# Fitting a minibinder to a Pseudomonas DUF3077 protein

The surface this binder covers is largely helical, with nonpolar patches set among polar and charged side chains. It belongs to the target, a DUF3077 domain-containing protein from Pseudomonas. The 66-residue minibinder lays two helices against it.

Target sequence: MDKEHTTPGIAMLRVSEAIPALMRVMPGIPVSVALEQASIMQDCVRYLTLESALAEQGGSNLMWAAHYLSGMAKALMDDAAEGLEVNGS

Starting binder sequence: MTLEEAEEELLLAIEAYIELKEIVEEEEPDDEEVEELVEALGESLADIVENFEEIRKKRKKKKKKR

Computed backbone of the complex, before any changes:
Amino acid sequence: MDKEHTTPGIAMLRVSEAIPALMRVMPGIPVSVALEQASIMQDCVRYLTLESALAEQGGSNLMWAAHYLSGMAKALMDDAAEGLEVNGS
Amino acid sequence: MTLEEAEEELLLAIEAYIELKEIVEEEEPDDEEVEELVEALGESLADIVENFEEIRKKRKKKKKKR
Repeated sequence: MDKEHTTPGIAMLRVSEAIPALMRVMPGIPVSVALEQASIMQDCVRYLTLESALAEQGGSNLMWAAHYLSGMAKALMDDAAEGLEVNGS
Repeated sequence: MTLEEAEEELLLAIEAYIELKEIVEEEEPDDEEVEELVEALGESLADIVENFEEIRKKRKKKKKKR
């Protein structure tokens, strides 16, 4: 049984200051899995922000999608970092 | 959603990435995939910054007045 770094499930997604956090990272996710998903989400954010930059109008929905995915990626990075720190000490 | 709000979210993601990178360097996990993913995350964020620069350029063009 080797040590495996997993997410503690602490990071939450904050949509706005007026709304309580509605989603959180699940505990027990292998850190590599969490970071792989964060990488995928950031690549989607990259694509969405590129499309929004190229749009002459109507880029608002693209930026909202990028916002939500960026928040998800941030939460995954935060929780993965916590998982590495807890298990690494 | 305003451009300022979107740029703030980008800054928060960059801060999360920096913290993650520092912890990976300090903890030195025995997982090459984790290190590769951290590098990929940094590259993706750099590209996102460039996209925001382009959006900002479009905003300057629209705000032009005679």

All structures and outcomes here are computed rather than measured, with each effect judged from a modelled interface. Each trial makes one swap in the working design, meaning the best binder so far, and is compared with that design.

## Trial 1

True or false: E27Y changes predicted binding very little?

Result: False; predicted binding deteriorates. Binder Glu27, in helix 1, rests against target Gly88. Tyrosine keeps that contact and adds target Glu85, but binder Ile23 loses Glu85, so the ring may simply displace a useful neighbour.

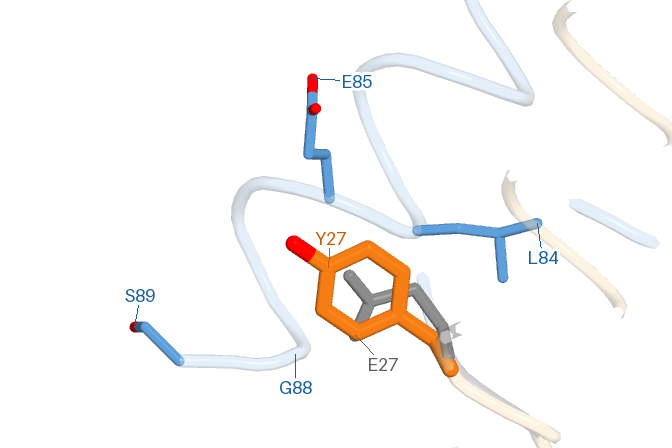
E27Y beside target Glu85 and Gly88, with the old side chain gray, the new one orange and target residues blue. In every panel, a dashed line is a polar contact in that particular model; the text follows the consensus of the predictions, so the two can differ.

## Trial 2

Is S44Y worth pursuing for binding?

Result: No, it is predicted to bind far worse. Binder Ser44, in helix 2, hydrogen-bonds to the backbone of target Gln42. With tyrosine, the binder cannot be placed reliably, which suggests too little room for a ring.

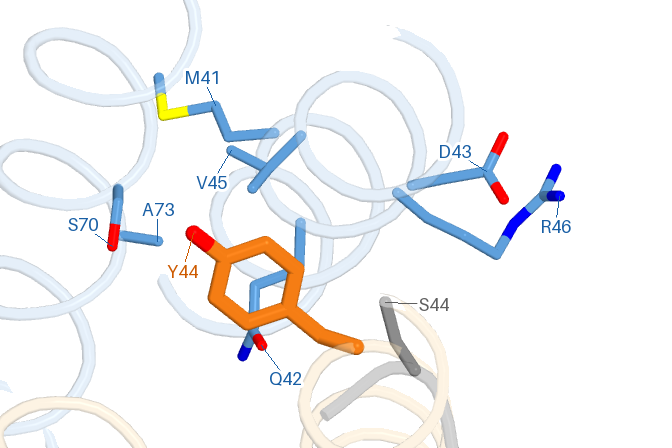
S44Y laid onto the earlier design's pose, near target Gln42, Val45 and Arg46.

## Trial 3

Does L41I leave the target more firmly bound?

Result: Yes, more firmly in the prediction. Binder Leu41, in helix 2, touches target Ala38, Ser39, Gln42 and Met77, and isoleucine keeps all but Gln42. Branching closer to the backbone may suit this patch better. L41I joins the working design.

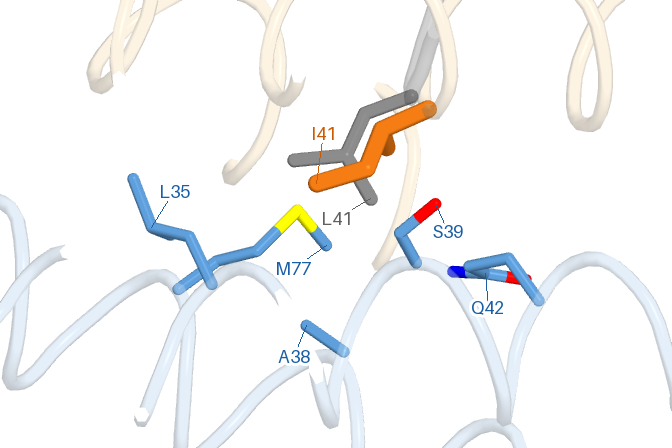
L41I among target Ala38, Ser39, Gln42 and Met77.

## Trial 4

Does K58Y hurt or help binding?

Result: It hurts predicted binding badly. Binder Lys58, late in helix 2, lies against target Ala53 and hydrogen-bonds to the backbone of Ala53 and Leu54. Tyrosine finds no lasting partner, probably because a rigid ring cannot reach backbone oxygens as flexible lysine does.

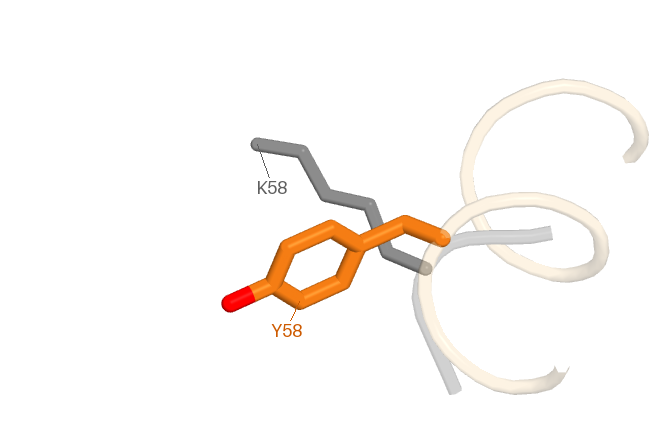
K58Y, with the old binder laid onto the new pose.

## Trial 5

Tighter or looser binding after I41V?

Result: Far looser, as modelled. Binder Ile41 nestles against target Ala38, Ser39 and Met77, whereas valine yields no dependable arrangement of the complex. Valine branches like isoleucine but has one carbon fewer than either isoleucine or leucine, so reach seems to matter as well as shape.

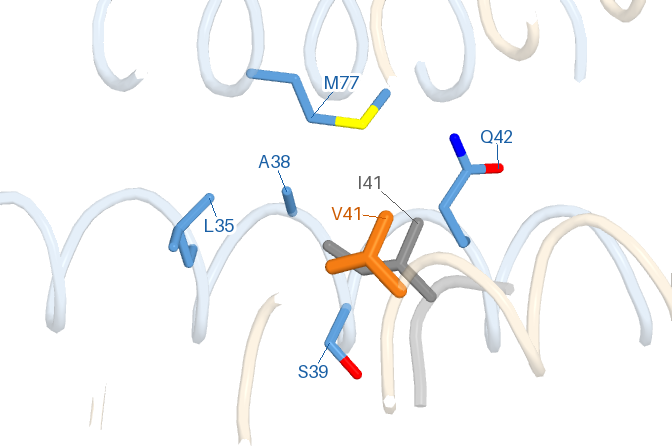
I41V near target Ala38, Ser39 and Met77.

## Trial 6

How would N51Y change the interaction?

Result: It is predicted to weaken it greatly. Binder Asn51, in helix 2, hydrogen-bonds to target Thr49 and the backbone of Arg46. Tyrosine leans on target Arg46 and Leu50 but makes neither bond. A new salt bridge from binder Asp47 to target Arg46 apparently cannot make up for the compact amide.

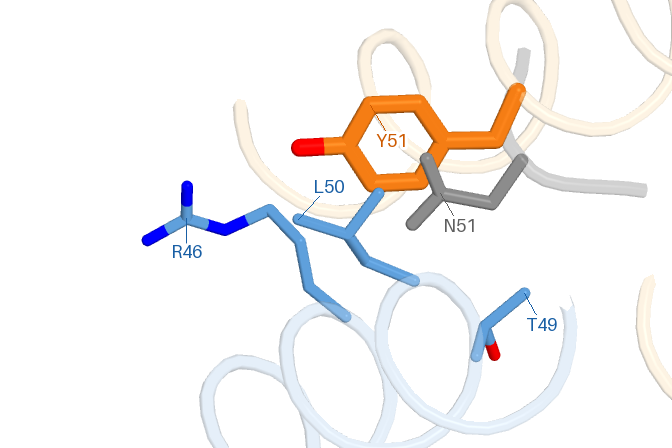
N51Y beside target Arg46, Thr49 and Leu50.

## Trial 7

True or false: M1L makes little difference to predicted binding?

Result: True. At the binder's first position, in a loop, either side chain meets target Met63, Trp64 and His67. One medium-sized nonpolar group seems to serve as well as the other, and the working design keeps Met1.

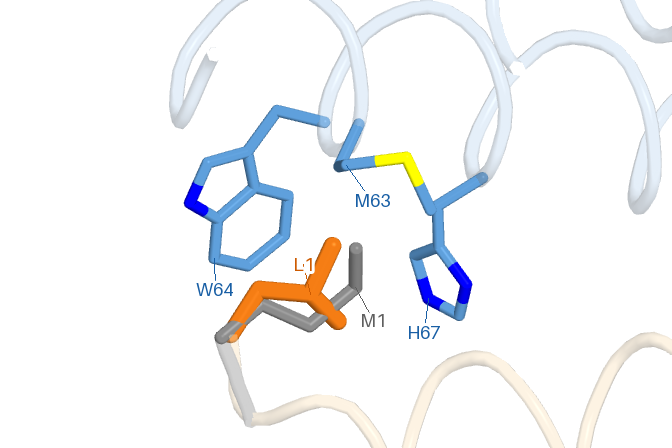
M1L with target Met63, Trp64 and His67.

## Trial 8

Is F52A worth taking further?

Result: No, its computed binding is worse. Binder Phe52, in helix 2, covers target Thr49 and Met63. Alanine holds neither contact, and binder Met1 also loses target Met63. The ring probably supports a small nonpolar cluster.

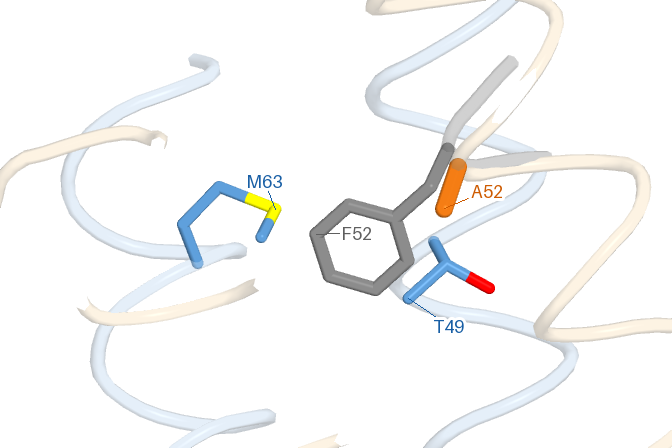
F52A near target Thr49 and Met63.

## Trial 9

Would E9A hold the target more firmly than the working design does?

Result: No, about as firmly in the model. Binder Glu9, in helix 1, hydrogen-bonds to target His67 and the backbone of Gly71, while alanine only grazes His67 and Ser70. Those bonds may barely repay the cost of drawing a charged group out of water.

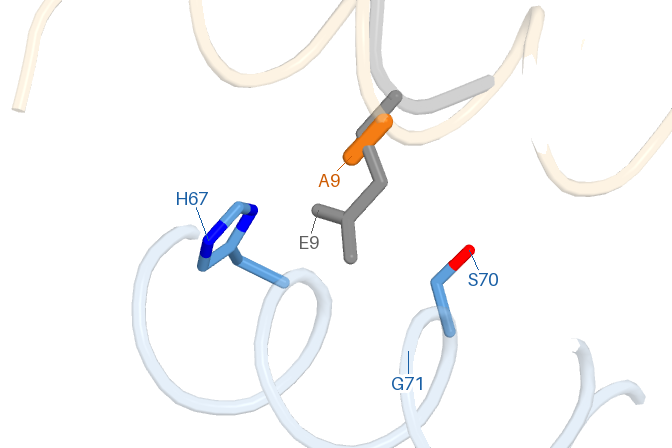
E9A beside target His67, Ser70 and Gly71.

## Trial 10

Does A40E help or hurt predicted binding?

Result: Neither. Binder Ala40, in helix 2, just brushes target Ser39. Glutamate forms a hydrogen bond with it, but water may satisfy both partners about equally well. The swap is not kept.

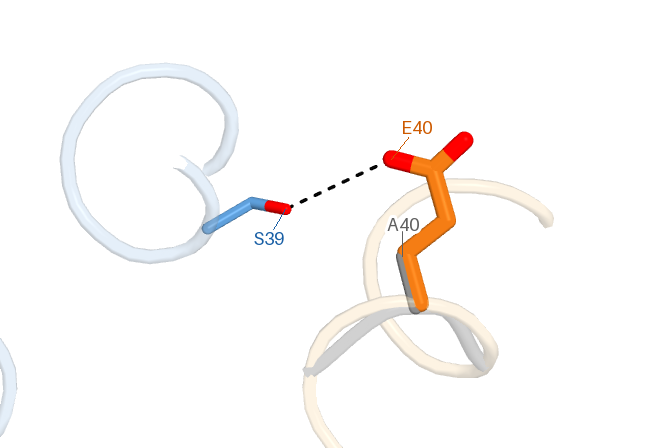
A40E next to target Ser39.

## Trial 11

Is binding tighter or looser after A13P?

Result: Much looser, by prediction. Binder Ala13 lightly touches target Gln42, Ser70, Lys74 and Met77, and proline presses against all four. However, proline lacks the backbone hydrogen a helix uses and may distort helix 1. Consistent with that, binder Glu9 and Pro29 lose target contacts.

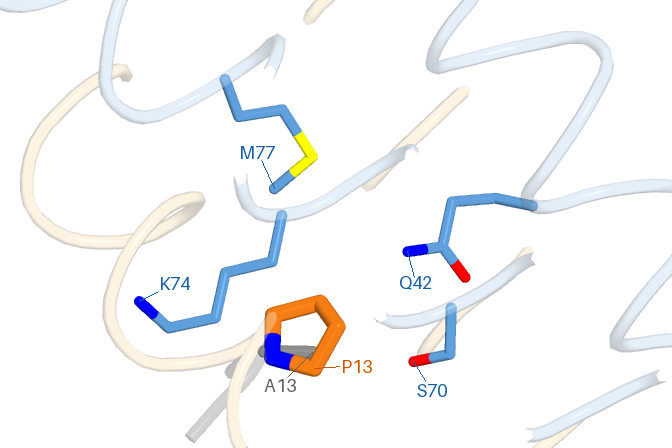
A13P among target Gln42, Ser70, Lys74 and Met77.

## Trial 12

What would L20R do to the interaction?

Result: It is expected to weaken it severely. Binder Leu20, in helix 1, sits among target Leu35, Met77 and Ala81. Arginine leaves the binder's placement uncertain, plausibly because this nonpolar patch offers nothing to offset a buried charge.

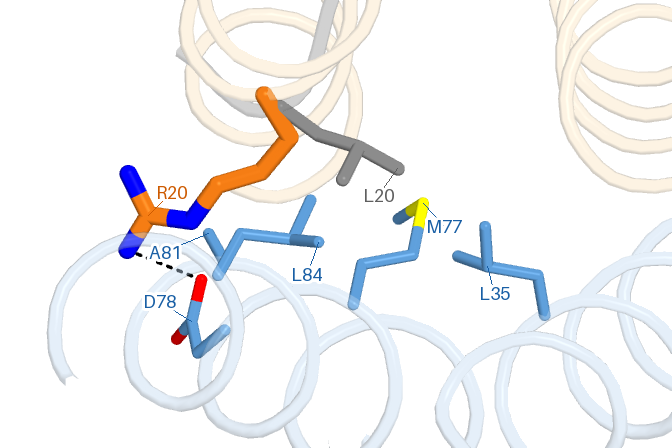
L20R near target Leu35, Met77 and Ala81.

## Trial 13

True or false: L37Y leaves predicted binding almost unchanged?

Result: False; predicted binding improves. In binder helix 2, leucine and tyrosine both meet target Ser32, Leu35 and Glu36, so the contacts alone do not explain the gain. A broad ring with a polar tip may suit this mixed surface. L37Y joins L41I in the working design.

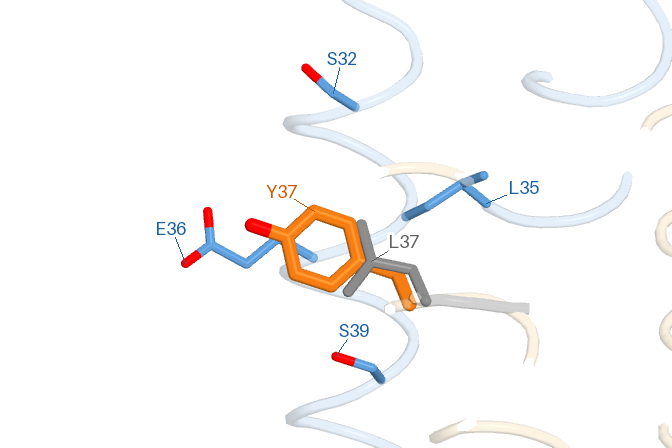
L37Y beside target Ser32, Leu35 and Glu36.

## Trial 14

Is A13N worth pursuing?

Result: Yes, it is modelled to bind better. Binder Ala13 only skims target Gln42, Ser70 and Met77, whereas asparagine hydrogen-bonds to Gln42. It likely bridges a gap while keeping the backbone hydrogen that proline lacks. A13N is carried forward too.

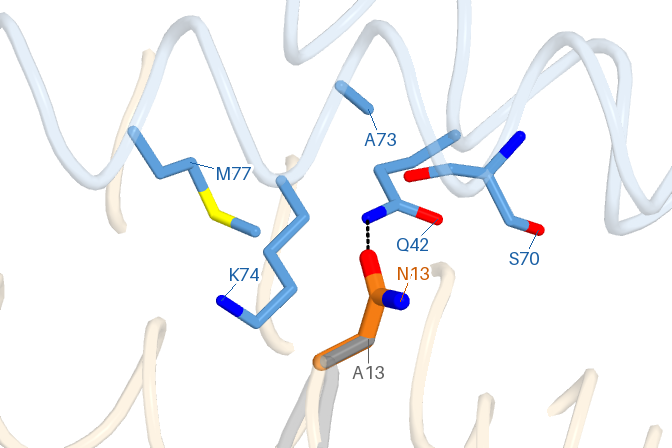
A13N among target Gln42, Ser70, Lys74 and Met77.

## Trial 15

Does E9Q give a firmer hold on the target?

Result: No, the predicted hold is about the same. Like binder Glu9, glutamine lies against target His67 and Ser70, but it drops the hydrogen bond to His67. As with alanine, the charge and the bond appear dispensable. The working design retains Glu9.

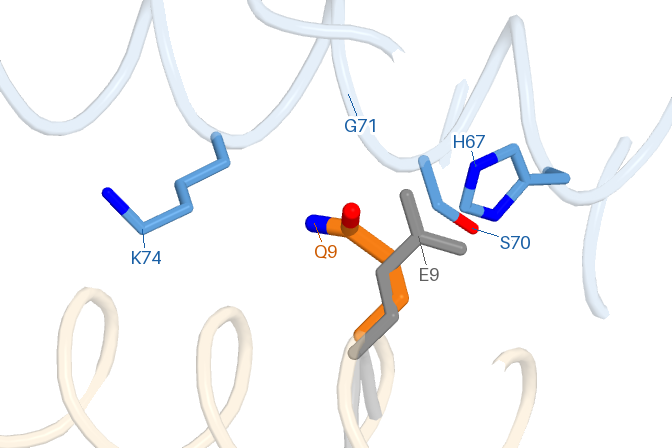
E9Q near target His67, Ser70 and Gly71.

## Trial 16

Does A16S hurt or help?

Result: It hurts computed binding greatly. Binder Ala16, in helix 1, rests on target Lys74. With serine, the binder adopts a different pose, in which this residue merely brushes target Arg46. A hydroxyl may be unwelcome in the original snug site, though the shift makes the cause hard to establish.

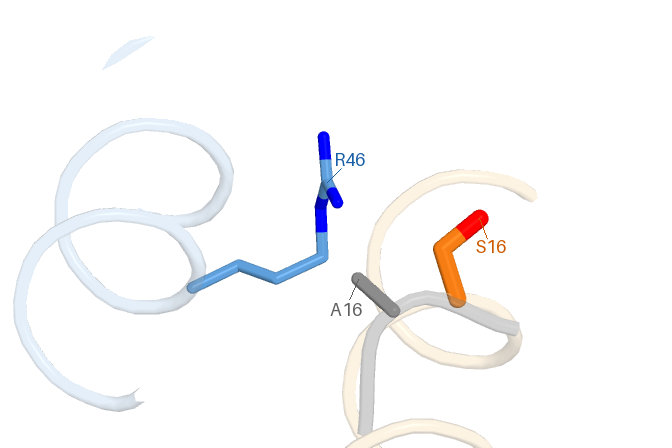
A16S with target Arg46, the old binder laid onto the new pose.

## The best design

The best design combines L41I, L37Y and A13N. It is predicted to bind far better than the starting binder, and its interface is modelled with confidence.

Final sequence: MTLEEAEEELLLNIEAYIELKEIVEEEEPDDEEVEEYVEAIGESLADIVENFEEIRKKRKKKKKKR

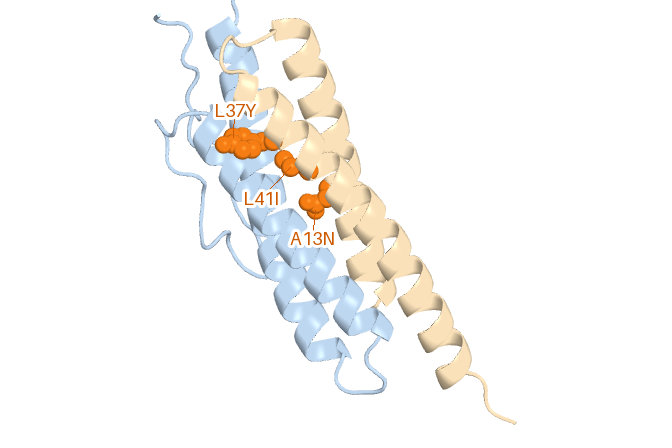
The whole final complex, with the target pale blue, the binder pale orange and the side chains changed by A13N, L37Y and L41I as orange spheres.

## What this target wants

The predictions favor a closely fitted nonpolar core, with binder Leu20 and Ile41 against target Met77 and its neighbours, and binder Phe52 against target Thr49 and Met63. At binder position 37, where the opposing surface is partly polar, they prefer tyrosine to leucine.

They also favor particular polar links: binder Asn13 to target Gln42, binder Asn51 to target Thr49 and the Arg46 backbone, and binder Lys58 to the target backbone around Ala53. Hydrogen bonds from binder positions 9 and 40 seem to matter little, and position 1 accepts leucine as readily as methionine.

For predicted binding, the binder changes to avoid are tyrosine at 27, 44, 51 or 58, valine at 41, alanine at 52, arginine at 20, serine at 16 and proline at 13. A side chain whose size and polarity match its site appears to count for more than extra contacts.